Substitutions in a nanobody designed against an SgcJ/EcaC family oxidoreductase

The target was an SgcJ/EcaC family oxidoreductase from Actinomycetes, possibly a single domain of it: MSVTTEVVADAVRAVFDELSRTWAAGDGDGFAAHFADDATVVLPGAHLPSRDAIRAGMTAAFAGPLKGTSRSHQVLSARALGTDAAVVVTDSRTEFAGSPGPAEWATWVFTRRDDRWLVAAYHGCPQASA

The starting nanobody, numbered sequentially like the target and not by an antibody scheme, was: QVQLQESGGGLVQAGGSLRLSCAASGTKTSYDISGWYRQAPGKQREWVAGIFNEDIIVYADFVKGRFTISRDNAKNTVFLQMNSLKPEDTAVYYCNRLYFFFFFPQEPWGKGTQVTVSS

Computed backbone of the complex, before any changes:
């Protein structure tokens, strides 16, 4: 399969759509299923070293402070790294019920395993305030 | 390394009020996100309230307008004003610094502060 920028962008948009859908549904298991088993997430003040840690954290958050929230991702760039990986940058936003949350930039690394694109790494940060 | 210290707990009668405080010390820290949790005997720790930036305040459903979270950024201090307390609010209360995205606790848990509400 040819891995072009356009093909990668379409594949990762499908993953982002599923990440947004499972977030809105409060589905920690479904959300984490889009991460490789050894995926890492880095956030300000946190390091999640595996899919199991991501699943546990998101499940707890969806039962608490993220309940009723939605999250969207606007792809700013996507590029292939060979045939089985991609780097993607997003503008990502979470809306709390009745209020928009802060905007974030995020870098994602995707890996293709068994014809599935999975998140291998995520690093996000708040965008600077004005 | 951040150190968190909860205070302000105590014994009150049902209908009473308490104001909990959480102080952060150690290295300079982000104060963008803070939250309160509680743990009653035999139960899992549960989230109570969060304050993220100056404008995003969220509460667990059981709060029902009785608690107010606030923050004094100049003093690195977060408060939980608890009014109309009920016996079911009896628990050890903990604070932590949370990133709003995952709401993961960012620091090791402190000792907490005991709140006991008598009927």
């Amino acid at each position: 399969m040819s891995v072009t920028t356009e093909v990668v962008a379409d594949a990762v948009r499908a993953v982002f759509d599923e990440l947004s859908r499972t977030w809105a549904a409060g589905d920690g298991d479904g959300f984490a299923a889009h991460f490789a088993d050894d995926a890492t997430v880095v956030l300000p003040g946190a390091h999640l070293p595996s899919r199991d840690a991501i699943r546990a954290g998101m499940t707890a958050a969806f039962a608490g402070p993220l309940k009723g929230t939605s999250r969207s991702h606007q792809v700013l760039s996507a590029r292939a790294l060979g045939t089985d990986a991609a780097v993607v940058v997003t503008d990502s936003r979470t809306e709390f019920a009745g209020s928009p949350g802060p905007a974030e930039w995020a870098t994602w690394v995707f890996t293709r395993r068994d014809d599935r694109w999975l998140v291998a790494a995520y690093h996000g940060c708040p965008q600077a305030s004005a | 390394q951040v150190q968190l210290q909860e205070s302000g707990g105590g014994l009150v009668q049902a209908g009473g009020s308490l104001r909990l405080s959480c102080a952060a010390s150690g290295t300079k820290t982000s104060y963008d996100i803070s939250g309160w949790y509680r743990q009653a005997p035999g139960k899992q720790r549960e989230w109570v309230a969060g304050i993220f930036n100056e404008d995003i305040i969220v509460y667990a459903d059981f709060v029902k307008g009785r608690f107010t979270i606030s923050r004094d950024n100049a003093k690195n201090t977060v408060f939980l004003q608890m009014n109309s307390l009920k016996p079911e609010d009896t628990a050890v209360y903990y604070c932590n610094r949370l990133y709003f995205f995952f709401f993961f606790p960012q620091e090791p848990w402190g000792k907490g502060t005991q709140v006991t509400v008598s009927s």

No affinity was measured; all structures and binding outcomes here are computed predictions.

1. In silico, Y31N in the binder's CDR1 left affinity for the target about the same. The substitution traded an aromatic ring for a small polar amide, but the nanobody could not be placed reliably on the target with either, so there were no contacts to compare. The starting sequence remained the working design.

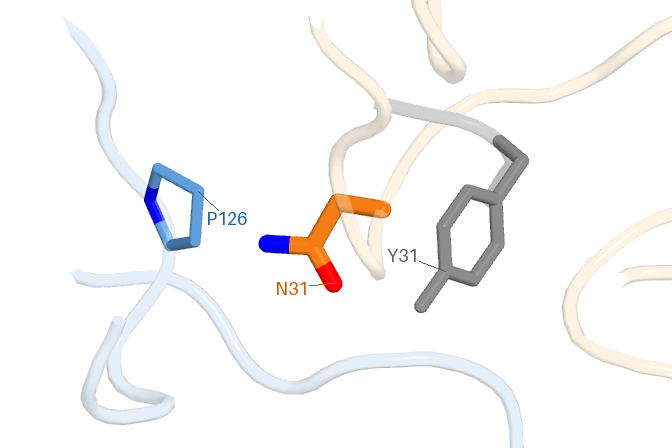
Y31N near target P126, with the old binder laid onto the new pose; in the close-ups the old side chain is gray, the new one orange and target residues blue. Only one of the repeated predictions is pictured each time, with dashes for its possible hydrogen bonds; the discussion ignores those that don't recur across predictions.

2. The binder was changed by F102M and F103M in CDR3. What followed for predicted binding was no net effect. The original phenylalanines had no dependable placement, whereas M102 lay against target L48 and G57, and M103 against target P65. Flexible, nonpolar methionine is a reasonable match for such surfaces, but these contacts brought no advantage, and both phenylalanines stayed.

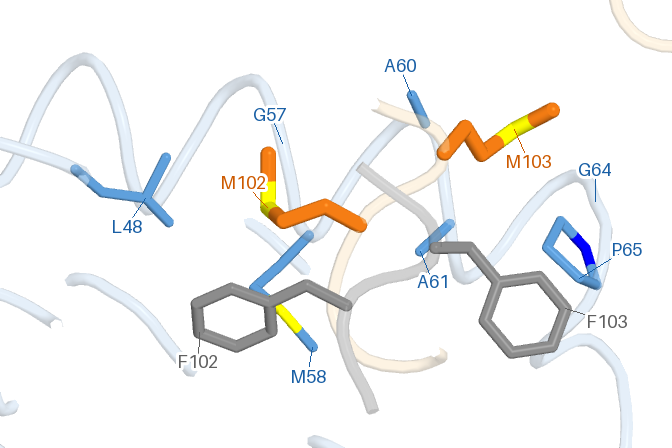
F102M and F103M with target L48, G57, M58, A61 and P65.

3. The model indicated that N53Y and I56P, both in CDR2, left the strength of the interface essentially unchanged. Where the earlier pose had been uncertain, Y53 now met target P102 and P56 met target F96. Each paired an aromatic ring with a proline, a common arrangement in proteins, yet neither substitution was carried forward.

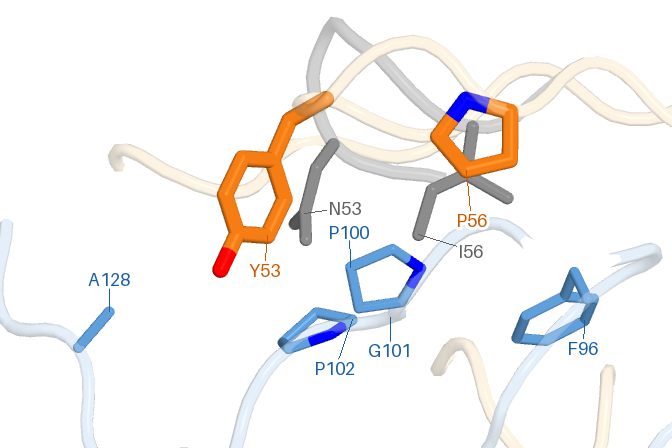
N53Y and I56P with target F96, P100, G101 and P102.

4. On a first look, F100Y in CDR3 seemed neutral for predicted binding. It added only a hydroxyl to the ring, and the pose was unresolved both before and after. With no partner identifiable for that hydroxyl, the variant said little about the position and was set aside.

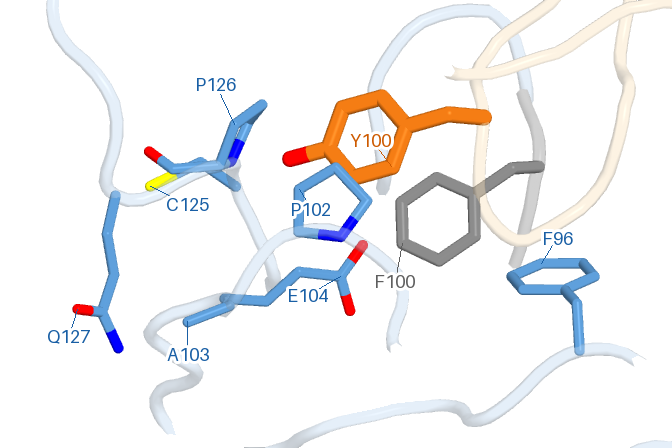
F100Y with target F96, P102, E104 and P126.

5. In silico, F103R in CDR3 lowered affinity for the target. A hydrophobic ring gave way to a long, positively charged side chain, which is costly to bury without a partner. That cost was only a possibility, since neither version had a trustworthy pose from which to explain the drop. The binder kept F103.

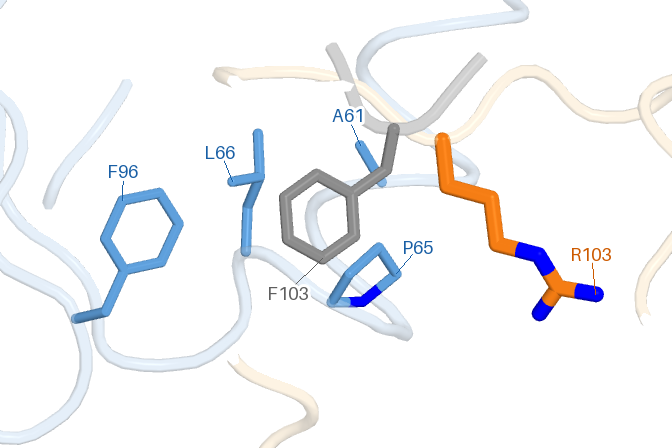
F103R with target A61, P65, L66 and F96.

6. The binder's CDR3 was changed by Y99P and F100L. The expected effect on binding was negligible. From an undefined starting pose, P99 came to graze the target's P44 and G45, while L100 rested on target P102 and P126. An aliphatic side chain could evidently sit against those prolines, but the working design was still the starting sequence.

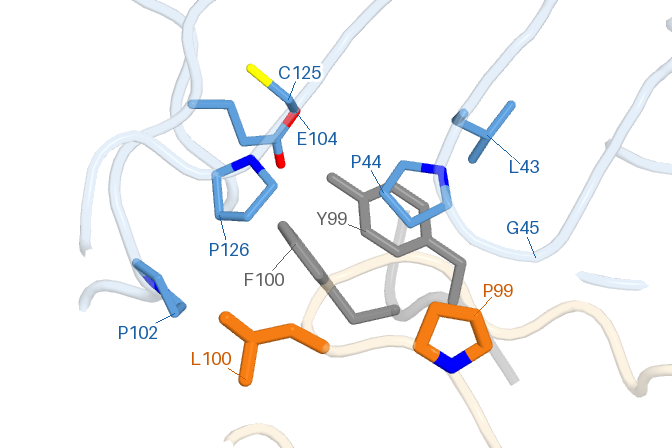
Y99P and F100L with target P44, G45, P102, E104 and P126.

7. According to the model, Y99N and F101S in CDR3 strengthened the interface with the target. The two aromatics had lacked a settled position; their replacements both contacted L43 on a target strand, and S101 hydrogen-bonded to target E104. Thinning out a run of bulky rings may have let the loop fit against the strands, though the contribution of each substitution could not be separated. This variant became the working design.

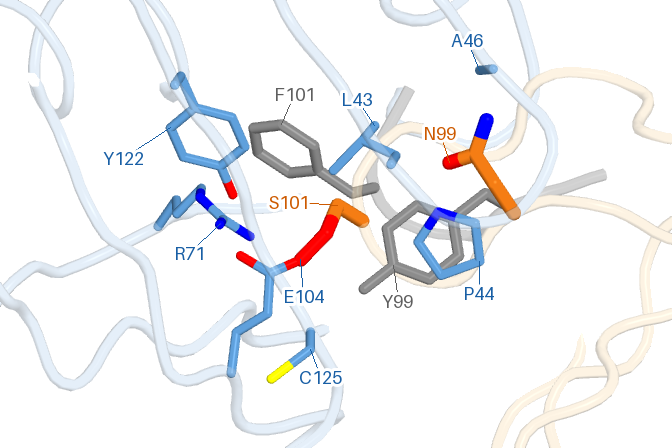
Y99N and F101S with target L43, P44, R71 and E104.

8. Taken together, Y31N in CDR1 and V58R in CDR2 appeared to help predicted binding. Binder Y31 had lain against target P126, A128 and S129, hydrogen-bonding to the backbone of the last two, and N31 kept no lasting contact. Binder R58 preserved the valine's contact with target F96 and added hydrogen bonds to the backbone of target P65 and K67. Arginine suits an exposed loop because it can reach backbone carbonyls while its stem covers a ring. That gain plausibly outweighed the CDR1 loss, but V58R was never tested alone. Both substitutions were carried forward.

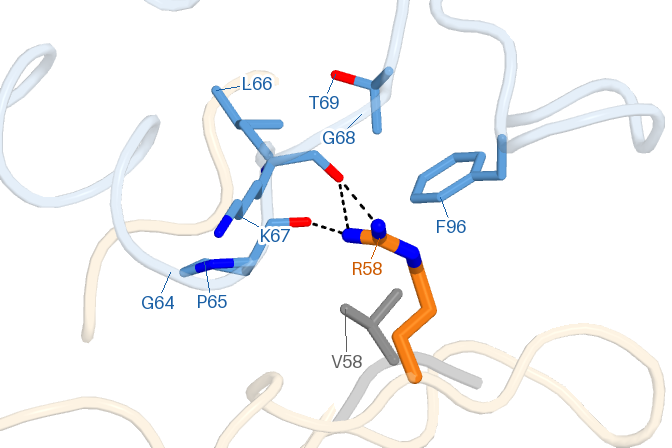
V58R with target P65, K67 and F96.

9. In silico, F104D in CDR3 reduced affinity for the target. The phenylalanine had covered a nonpolar patch formed by the target's strand residue L48 and helix residues G57, M58 and A61. The aspartate made no consistent contact, as might be expected of a short, charged group facing such a surface. The pose also shifted: binder F100 moved from target P126 toward T94 and F96, binder F102 exchanged target W23 for F31, and binder N99 lost its hydrogen bond to the target's P44 backbone. F104 therefore looked like an anchor for the loop, and it was retained.

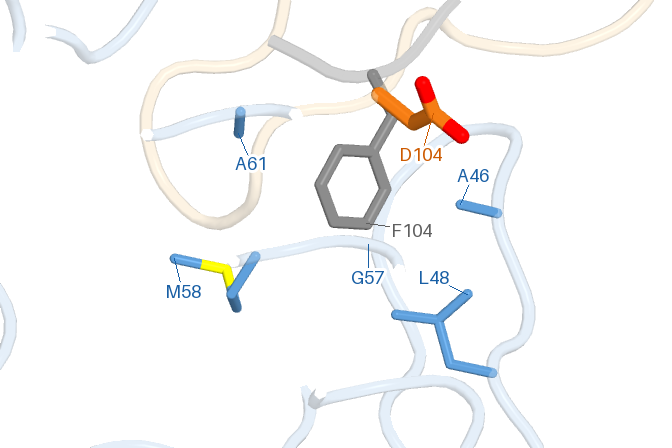
F104D with target L48, G57, M58 and A61.

10. The binder was changed by S101G in CDR3. The predicted result was enhanced binding. The serine's contact with target L43 and hydrogen bond to target E104 disappeared, and the glycine only brushed target W23, L66, R71, T94 and E104. Binder N99 moved from target L43 to G45, and binder I56 lost touch with target S99. The contacts alone did not explain the gain; perhaps the space was tight, or the loop benefited from backbone angles that glycine adopts easily. G101 joined the working design.

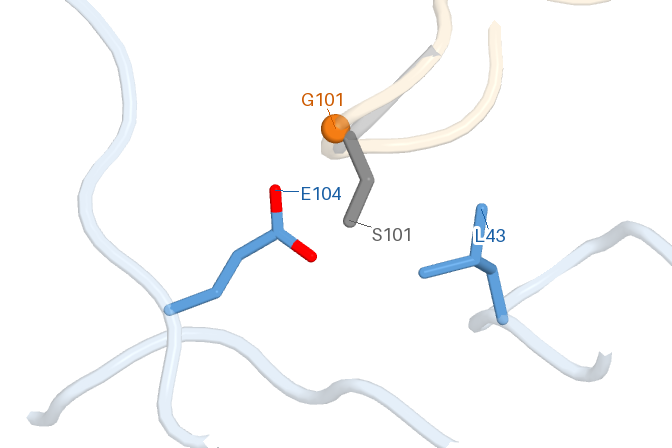
S101G with target L43 and E104.

11. The model suggested that S34I in CDR1 and F100I in CDR3 tightened the interface. Position 34 had no persistent contact with the target in either form, and I100 lay against target P102, E104 and P126, just as the phenylalanine had. The differences were among the neighbors: the backbone of binder G101 gained a hydrogen bond to target T94, binder F102 reached target R71, and binder N99 moved from target G45 to P44. Binder R58 lost its bond to target P65, and binder F103 its contact with target P102. The branched isoleucine at 100 may have reseated the loop, but an indirect effect of I34 was also possible. Both were kept.

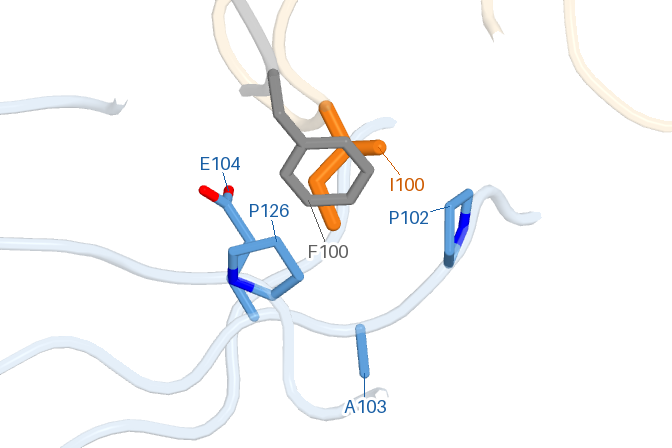
F100I with target P102, E104 and P126.

12. The pairing of T29F in CDR1 with G101S in CDR3 appeared to hurt predicted binding severely. Position 29 stayed clear of the target before and after. S101 gave up the glycine's backbone bond to target T94, instead touching target L43 and hydrogen-bonding to target R71 and E104. Binder R58, F103 and Q106 picked up contacts, while binder N99 lost its bond to the target's P44 backbone. Added hydrogen bonds were thus no guarantee of a better design. The direction agreed with the preference for glycine in variant 10, although F29 may have contributed to the size of the loss. Neither substitution was kept.

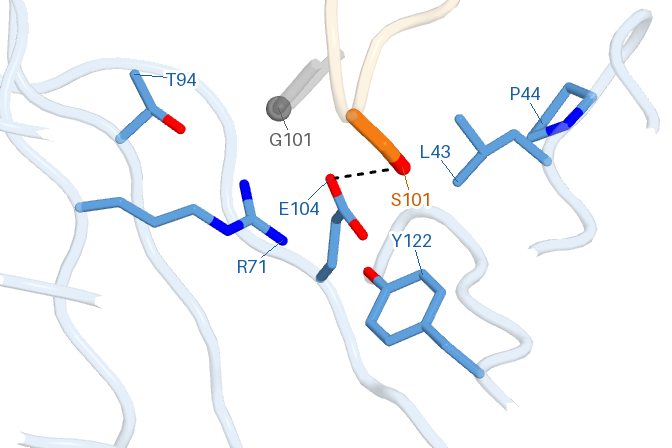
G101S with target L43, P44, R71, T94 and E104.

13. In silico, F102M and F103S in CDR3 sharply lowered affinity for the target. M102 still occupied the largely hydrophobic pocket lined by target W23, L43, M58 and Y122, trading target R71 for F31 and V41. S103 stayed by target P65 and L66 but no longer reached T94 and F96 as the ring had. Binder N99 let go of target P44, and the backbone bond of binder G101 switched from target T94 to R71. Reduced nonpolar coverage and a displaced loop were likely causes, though the loss could not be assigned to one substitution. The working design was unchanged.

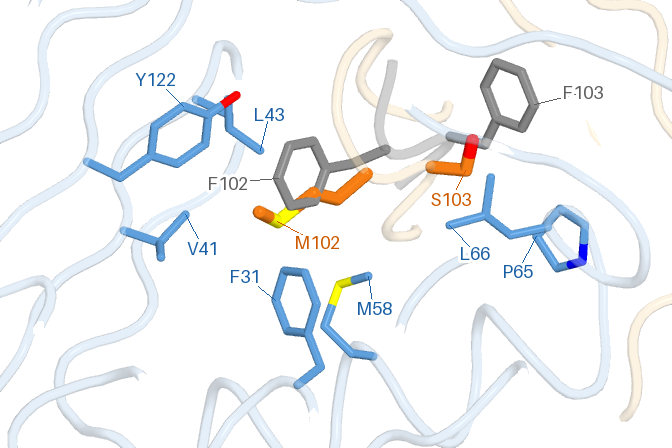
F102M and F103S with target L43, M58, P65, L66 and Y122.

14. The binder was changed by S30P in CDR1 and F52L in CDR2. What followed in the prediction was impaired binding. Neither residue at position 30 engaged the target. Binder F52 had spanned target P65 and F96, whereas L52 left both for target P102. Binder G101 again exchanged target T94 for R71, and binder F102 exchanged target R71 for V41. A flat ring probably bridged the two target loop residues better than leucine, but proline could also have strained CDR1. Both substitutions were dropped.

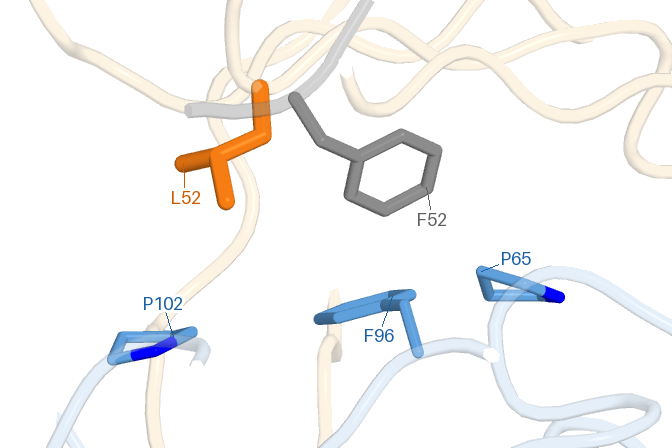
F52L with target P65, F96 and P102.

15. In the model, G101S and F103G in CDR3 weakened the interface. S101 lacked the glycine's backbone bond to target T94 and only skimmed nearby residues, including target L43, R71 and E104. Without a side chain, G103 made just glancing contact with target A61 and L66, where the ring had covered P65, L66, T94 and F96. Binder I100 moved from target P126 toward L66 and T94, binder F102 lost target W23, and binder N99 no longer rested against target P44. Either substitution could have been responsible, and the working design stood.

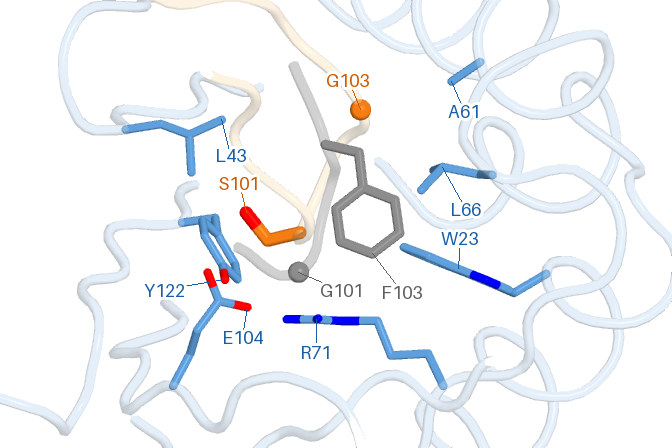
G101S and F103G with target W23, L43, A61, L66, R71 and E104.

The best design overall was variant 11, which differed from the start by Y31N, S34I, V58R, Y99N, F100I and F101G. It was predicted to bind far better than the starting nanobody, with a confidently modelled interface. Its sequence was: QVQLQESGGGLVQAGGSLRLSCAASGTKTSNDIIGWYRQAPGKQREWVAGIFNEDIIRYADFVKGRFTISRDNAKNTVFLQMNSLKPEDTAVYYCNRLNIGFFFPQEPWGKGTQVTVSS

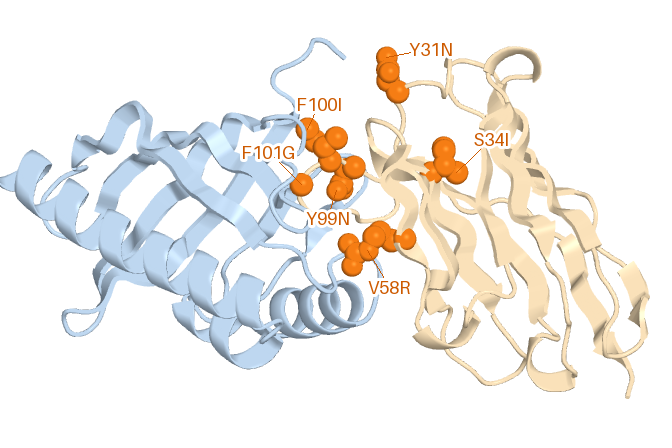
The final complex, with the target pale blue, the binder pale orange and side chains that differ from the start as orange spheres.

For this target, the predictions favored a CDR3 with three large hydrophobic side chains in a row. Binder F102 filled the pocket at target W23, L43, M58, R71 and Y122; F103 covered target P65, L66, T94 and F96; and F104 lay between the target's L43–L48 stretch and its G57–A61 helix. Less bulk was favored just before them: N99 hydrogen-bonding to the target's P44 backbone, I100 against target P102 and P126, and glycine at 101 with its backbone bonded to target T94.

CDR2 supplied the other side of the interface, with aromatic F52 against target P65 and F96, I56 against F96, and a long hydrogen-bond donor, R58, reaching the target's K67 backbone. In the binder's framework, W47 lay against target G64 and P65 and D61 formed a salt bridge with target K67, though neither was varied. The predictions disfavored charge at binder positions 103 and 104 and serine in place of G101. Shrinking F103 or F52 also looked unfavorable, although those changes were only tested in pairs.